# A minibinder against a bacterial DUF5615 protein

The target was a bacterial DUF5615 domain-containing protein, possibly a single domain of it. Its binding site combined a strand near the C-terminus with a neighbouring helical surface.

Target sequence: MIRFLVDAHLPFRLVRLLRERGYDALHTSELPRGNATKDSEINALSLREKRVVVSKDADFIQSLILRGEPYKLLLVSTGNISNQVLEALFLEQLDVLCELLNTYRYVELGRAEIVAHL

Starting sequence of the 65-residue minibinder: MTKEERIEEMAIEFMKKALYIIGGELLNYDQYFYKIKTGELAHYKGFYDRPYNLIKKILREYLRQ

Predicted starting complex, target first:
């Protein structure tokens, strides 16, 4: 079963919803450095515990291609939508996202598009 | 073949390996790229351009002298 590490720029409620669906999910605010957690720390935890990093930060794409970190990336490219709309979209697409993340290391989630790479 | 042509070829190969689900429709690379070129999916062009341009930038840095 896929495990998640959700970046601090995404709502904590998303982690609660993932846990309700039976997934092992962490929010970066729960880590020792909280919102000050560096990208290098996120990548290291992702690799060590085999957690898909969920983030809006496209900078993770470059580290994935060049250094193979994080373990896998789910990039949220929905633009400026409410947290409620984002949470609903994520849950609606969750089964597809998880299926793709079994095969692909980089998946991008938009409002009406999903693209899987790597 | 020029260095830039090589970089573009490698970036296109990266994009060809991707799976595209657009508006709930599963598309292969040729279908997706054609619809982007004709403007049918102009709204989705950023989802193609961002990784395409990023992979080219990375390849230029990796292959540069």
């Amino acid at each position: 079963m896929i495990r998640f590490l959700v970046d601090a720029h995404l709502p904590f409620r998303l982690v609660r919803l993932l846990r309700e669906r039976g997934y092992d999910a962490l929010h970066t605010s729960e880590l020792p450095r909280g919102n000050a957690t560096k990208d290098s720390e996120i990548n290291a935890l992702s690799l060590r515990e085999k957690r898909v990093v969920v983030s809006k930060d496209a900078d993770f794409i470059q580290s994935l291609i060049l250094r193979g970190e994080p373990y896998k990336l789910l990039l949220v490219s929905t633009g400026n939508i409410s947290n409620q709309v984002l949470e609903a979209l994520f849950l609606e697409q969750l089964d597809v996202l998880c299926e793709l993340l079994n095969t692909y290391r980089y998946v991008e989630l938009g409002r009406a598009e999903i693209v899987a790479h790597l | 073949m020029t260095k830039e042509e090589r970089i573009e070829e490698m970036a296109i190969e990266f994009m060809k390996k991707a799976l595209y689900i657009i508006g709930g429709e599963l598309l292969n690379y040729d279908q997706y790229f054609y619809k982007i070129k004709t403007g049918e999916l102009a709204h989705y062009k950023g989802f193609y351009d961002r990784p395409y341009n990023l992979i080219k930038k990375i390849l230029r840095e990796y292959l540069r002298q």

In the starting design, binder L19, I21 and G23 made backbone hydrogen bonds with target A116, I114 and A112, respectively. The binder's first helix rested against target H117 and L118, while its third helix ran from target E113 to I61, Q62, I65 and L66. All structures and binding effects described here were predicted by a model, and none was measured.

Each variant was made from the best design so far, called the reference, and compared with it.

## The third helix and the target's helical surface

L59F, in the binder's third helix, improved predicted binding and was carried forward. The leucine had made no consistent contact with the target, whereas the phenylalanine grazed target I65. The larger ring may have extended the hydrophobic surface, although so light a contact was only a partial explanation.

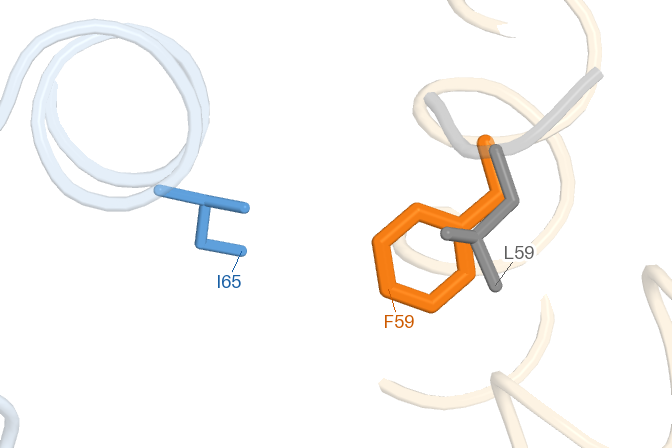
Binder L59F beside target I65, with the old side chain gray, the new one orange and the target blue. Dashes in these pictures mark polar contacts in a single prediction; the text goes by what most predictions agree on, which may be fewer bonds.

Binder E61I, further along that helix, left predicted binding about the same and was not kept. The glutamate had brushed target Q62, and the isoleucine brushed both Q62 and L66. Binder I58 also gained packing against target I61, but these additions apparently counted for little.

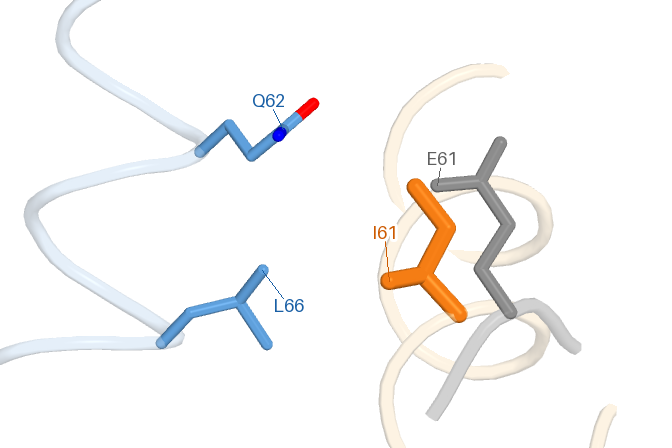
Binder E61I with target Q62 and L66.

L54R, also in the third helix, ranked level with the reference, which stayed in place. The leucine had lain against target I61, and the arginine reached both I61 and A58, plausibly using its aliphatic stem. Binder I58 gained contact with target I61, while binder R50 lost its salt bridge to target E108, so gains and losses may have cancelled.

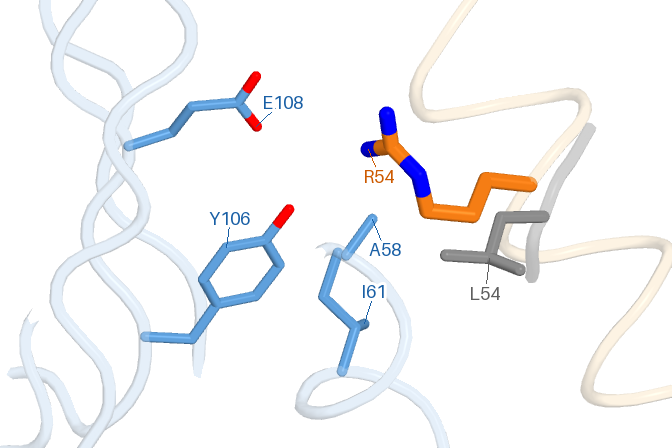
Binder L54R among target A58, I61, Y106 and E108.

## The paired strand and its loop

Predicted binding was essentially unchanged by L19V, in the binder's first strand, and the leucine was retained. Both residues touched target Y104 and made the backbone hydrogen bond to target A116. Valine suits strands, and its shorter side chain seemed sufficient here.

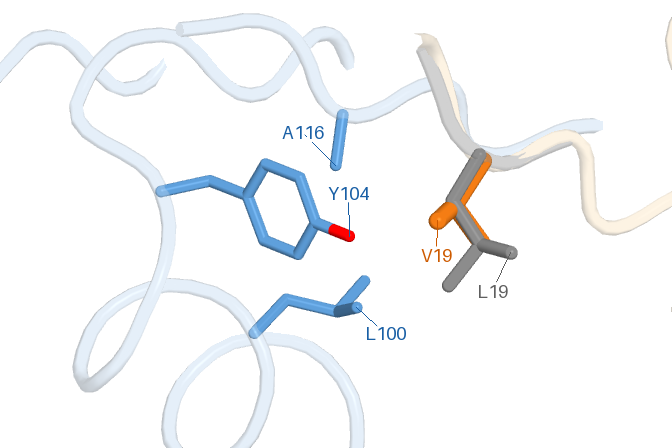
Binder L19V near target L100, Y104 and A116.

G23W, in the loop after that strand, made the design far less likely to bind, by the model, and was rejected. The glycine had formed a backbone hydrogen bond with target A112, but the variant could not be placed reliably on the target. The indole may have lacked room, or the loop may have needed a backbone conformation more accessible to glycine.

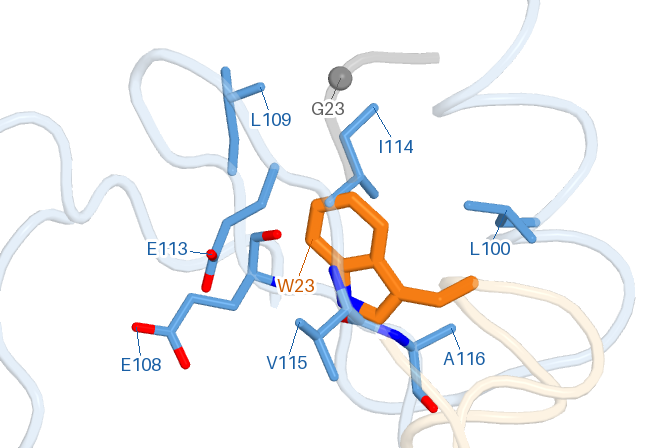
Binder G23W laid onto the earlier design's pose, near target E108, L109 and E113 to A116.

## The helices around target I65

F14W, in the binder's first helix, was predicted to weaken binding, so the phenylalanine stayed. Either ring nestled against target I65, Y106, H117 and L118, and the variant added packing between binder I21 and target I114. The contacts did not explain the decline, though the bulkier indole may have fitted less comfortably.

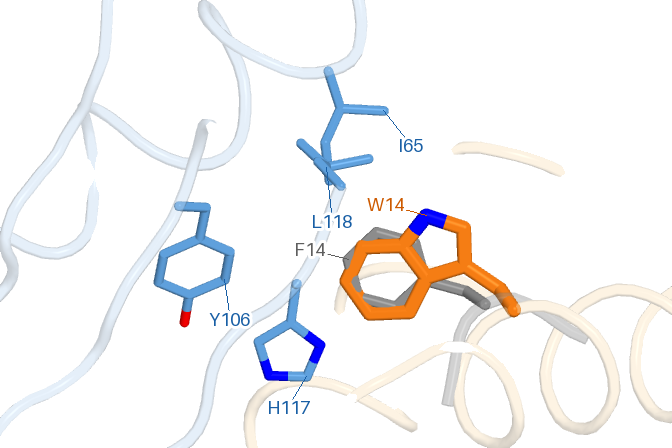
Binder F14W among target I65, Y106, H117 and L118.

With I55L, in the third helix, predicted binding was stronger, and this variant became the reference. The isoleucine had packed against target I65, which the leucine only skimmed, but binder I58 now met target I61. Leucine generally favors helices more than β-branched isoleucine does, and it may have let this one settle better against the target.

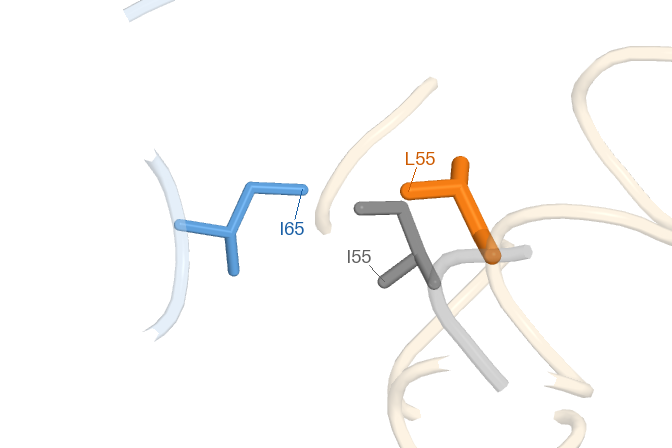
Binder I55L beside target I65.

## Side chains in and around the strand

The paired substitutions L19Y and Y20D, in the first strand, greatly reduced predicted binding and were discarded. In the reference, binder L19 had touched target Y104 and paired with A116, while binder Y20 covered target V115. The variant gave no dependable bound structure. Crowding at position 19 or a charge beside the target's nonpolar valine could have been responsible, but the effects could not be separated.

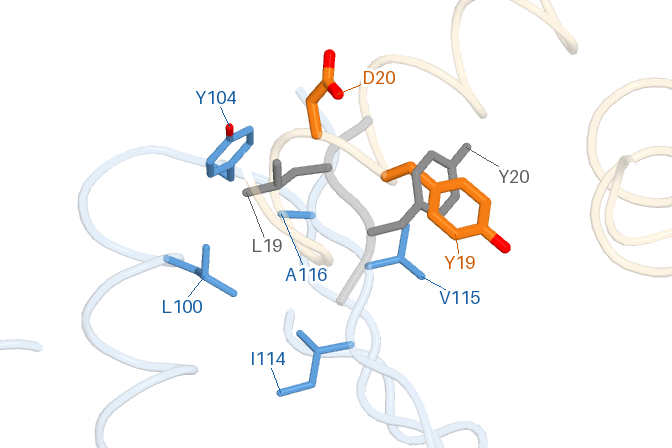
Binder L19Y and Y20D laid onto the earlier design's pose, near target Y104, V115 and A116.

A18S, in the loop before the first strand, and L26E, in the second strand, together made little difference to predicted binding. Neither was adopted. The serine kept the alanine's contact with target H117 and added a hydrogen bond to it, while binder I21 gained contact with target L100. Neither residue at binder position 26 engaged the target steadily. The new hydrogen bond may only have repaid the cost of displacing water.

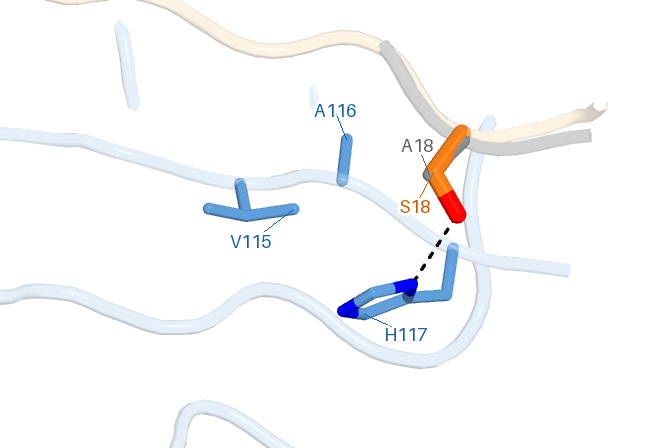
Binder A18S with target V115, A116 and H117.

Y20F, in the first strand, ranked far lower and was dropped. The phenylalanine still covered target V115, but contacts vanished between binder A18 and target H117, binder I22 and target E113, and binder Y44 and target A112. Since only a hydroxyl had been removed, these scattered losses suggested that it helped hold the binding face in position.

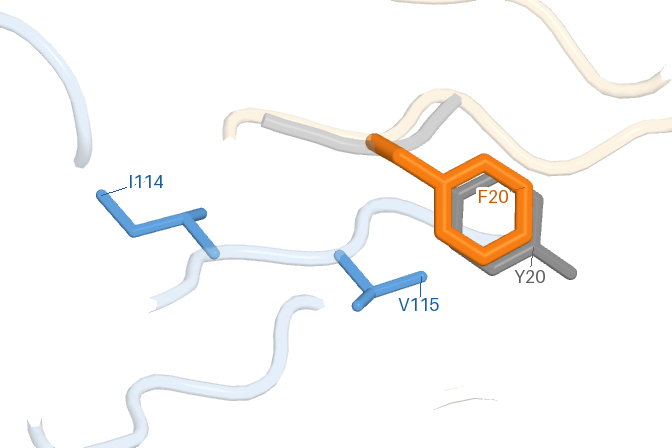
Binder Y20F beside target I114 and V115.

## The third helix and the acidic patch

P51T, within the third helix, was predicted to strengthen binding and joined the reference. Neither proline nor threonine made a lasting target contact in this comparison. Binder Y44 shifted from target A112 to E113, and binder R50 lost its salt bridge with target E108. The contacts offered no clear reason for the gain, but replacing proline, which lacks a backbone amide hydrogen, may have eased strain in the helix.

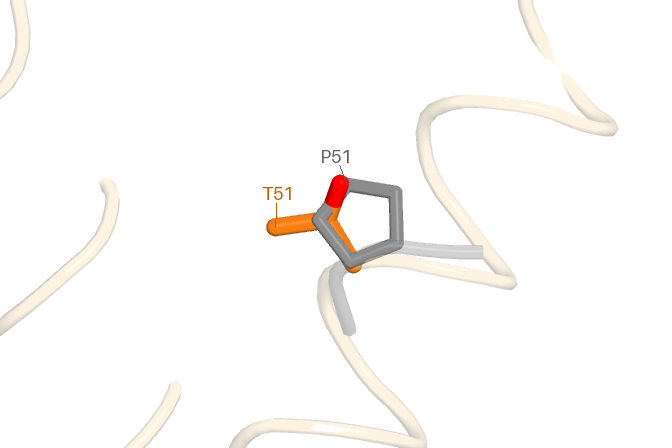
Binder P51T, with no target residue close enough to be drawn.

Binder Y44Q and E61I, toward opposite ends of the third helix, together made the design more likely to bind, by the model. Both were carried forward. The glutamine preserved the tyrosine's packing against target E113 and added a hydrogen bond to it, a natural pairing of amide and carboxylate. The isoleucine exchanged the glutamate's glancing contact with target Q62 for hydrophobic packing against target L66. E61I alone had been neutral in an earlier reference, but Y44Q was never tried alone, so the credit belonged to the pair.

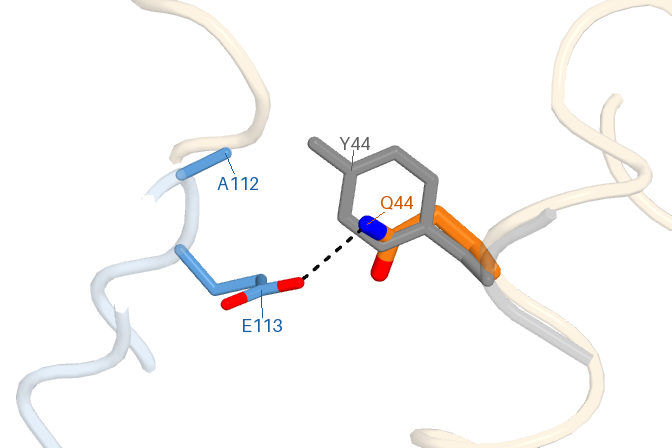
Binder Y44Q beside target A112 and E113.

F47R, in the same helix, left predicted binding about where it was and was not retained. The phenylalanine had spanned target E108, E113 and V115. The arginine formed a salt bridge with E108 and still touched E113, but gave up V115, and binder Q44 lost its packing against target E113. Charge pairing seemed roughly to compensate for the lost packing.

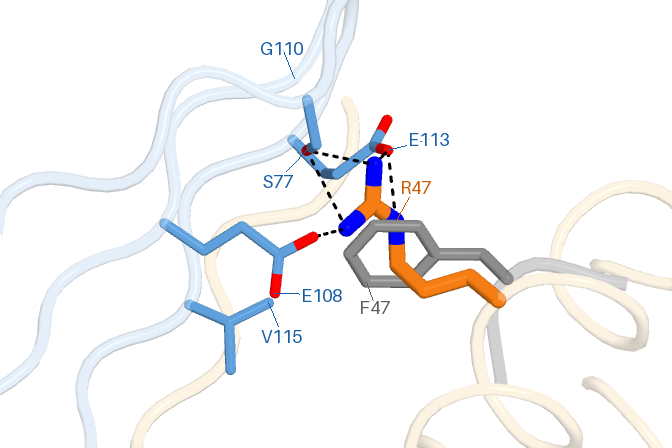
Binder F47R among target S77, E108, G110, E113 and V115.

## Contacts with target E113, V115 and L66

Predicted binding was weaker when I22N, in the first strand, was combined with Q44K, in the third helix, and the reference stood. The isoleucine had rested against target E113, whereas the asparagine only brushed A112 and E113. The lysine replaced the glutamine's hydrogen bond to E113 with a salt bridge, and binder L19 gained contact with target Y104. Losing a strand-favoring hydrophobic residue may have outweighed these gains, although neither substitution was tested separately.

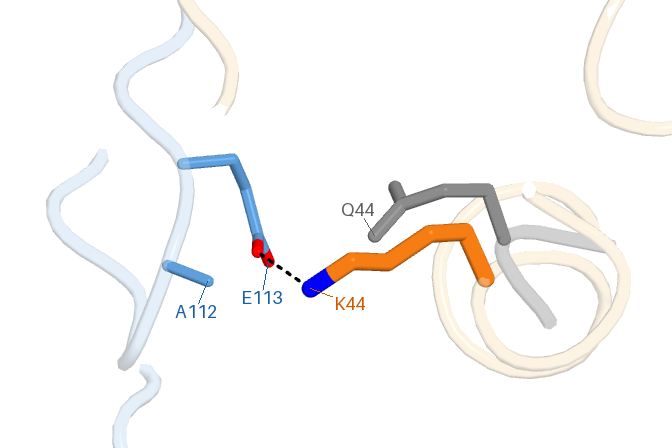
Binder Q44K beside target A112 and E113.

Y20M, in the first strand, reduced predicted binding and was set aside. Methionine covered target V115 as tyrosine had, and binder L19 gained contact with target Y104, but binder Q44 no longer packed against target E113. As with phenylalanine, a nonpolar contact with V115 was apparently not enough to replace tyrosine.

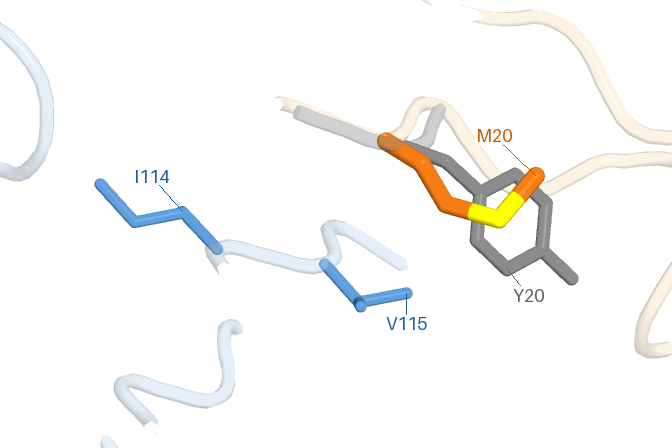
Binder Y20M with target I114 and V115.

Y62K, near the end of the third helix, ranked about the same as the reference and was not taken up. Both side chains lay against target L66, suggesting that lysine's methylene groups could stand in for the ring.

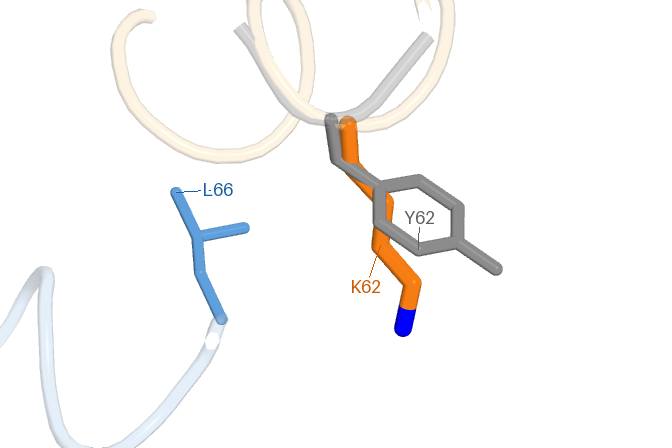
Binder Y62K beside target L66.

## The whole interface

The best design carried L59F, I55L, P51T, Y44Q and E61I. It ranked far higher than the start, and its interface was predicted with confidence.

Final sequence: MTKEERIEEMAIEFMKKALYIIGGELLNYDQYFYKIKTGELAHQKGFYDRTYNLLKKIFRIYLRQ

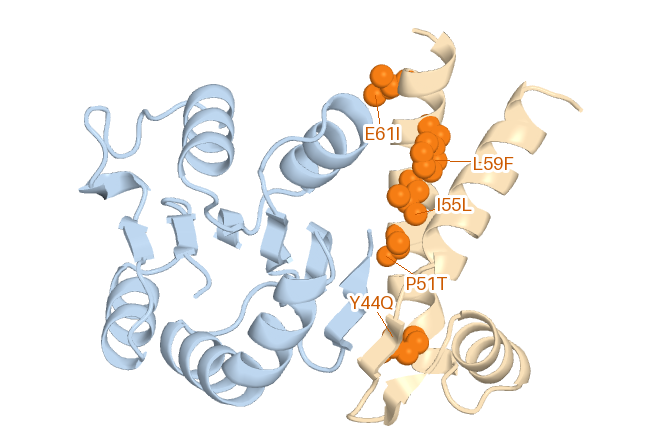
The final complex, with the target pale blue, the binder pale orange and side chains that differ from the start as orange spheres.

The predictions favored a binder whose L19, I21 and G23 paired through the backbone with target A116, I114 and A112. Along that binder segment, they favored tyrosine at 20, glycine at 23 and probably isoleucine at 22, while accepting leucine or valine at 19. Phenylalanine was preferred to tryptophan at binder position 14, against target I65, Y106, H117 and L118.

In the binder's third helix, the favored design set nonpolar L54, I58 and I61 against the target's helical surface, with glutamine at 44 bonding to target E113. Threonine at 51, leucine at 55 and phenylalanine at 59 helped despite little or no direct contact. Long basic side chains were tolerated at 47, 54 and 62 without benefit. The predictions argued against tryptophan at 14 or 23, against replacing binder Y20, and against counting on an added salt bridge or hydrogen bond to improve a design.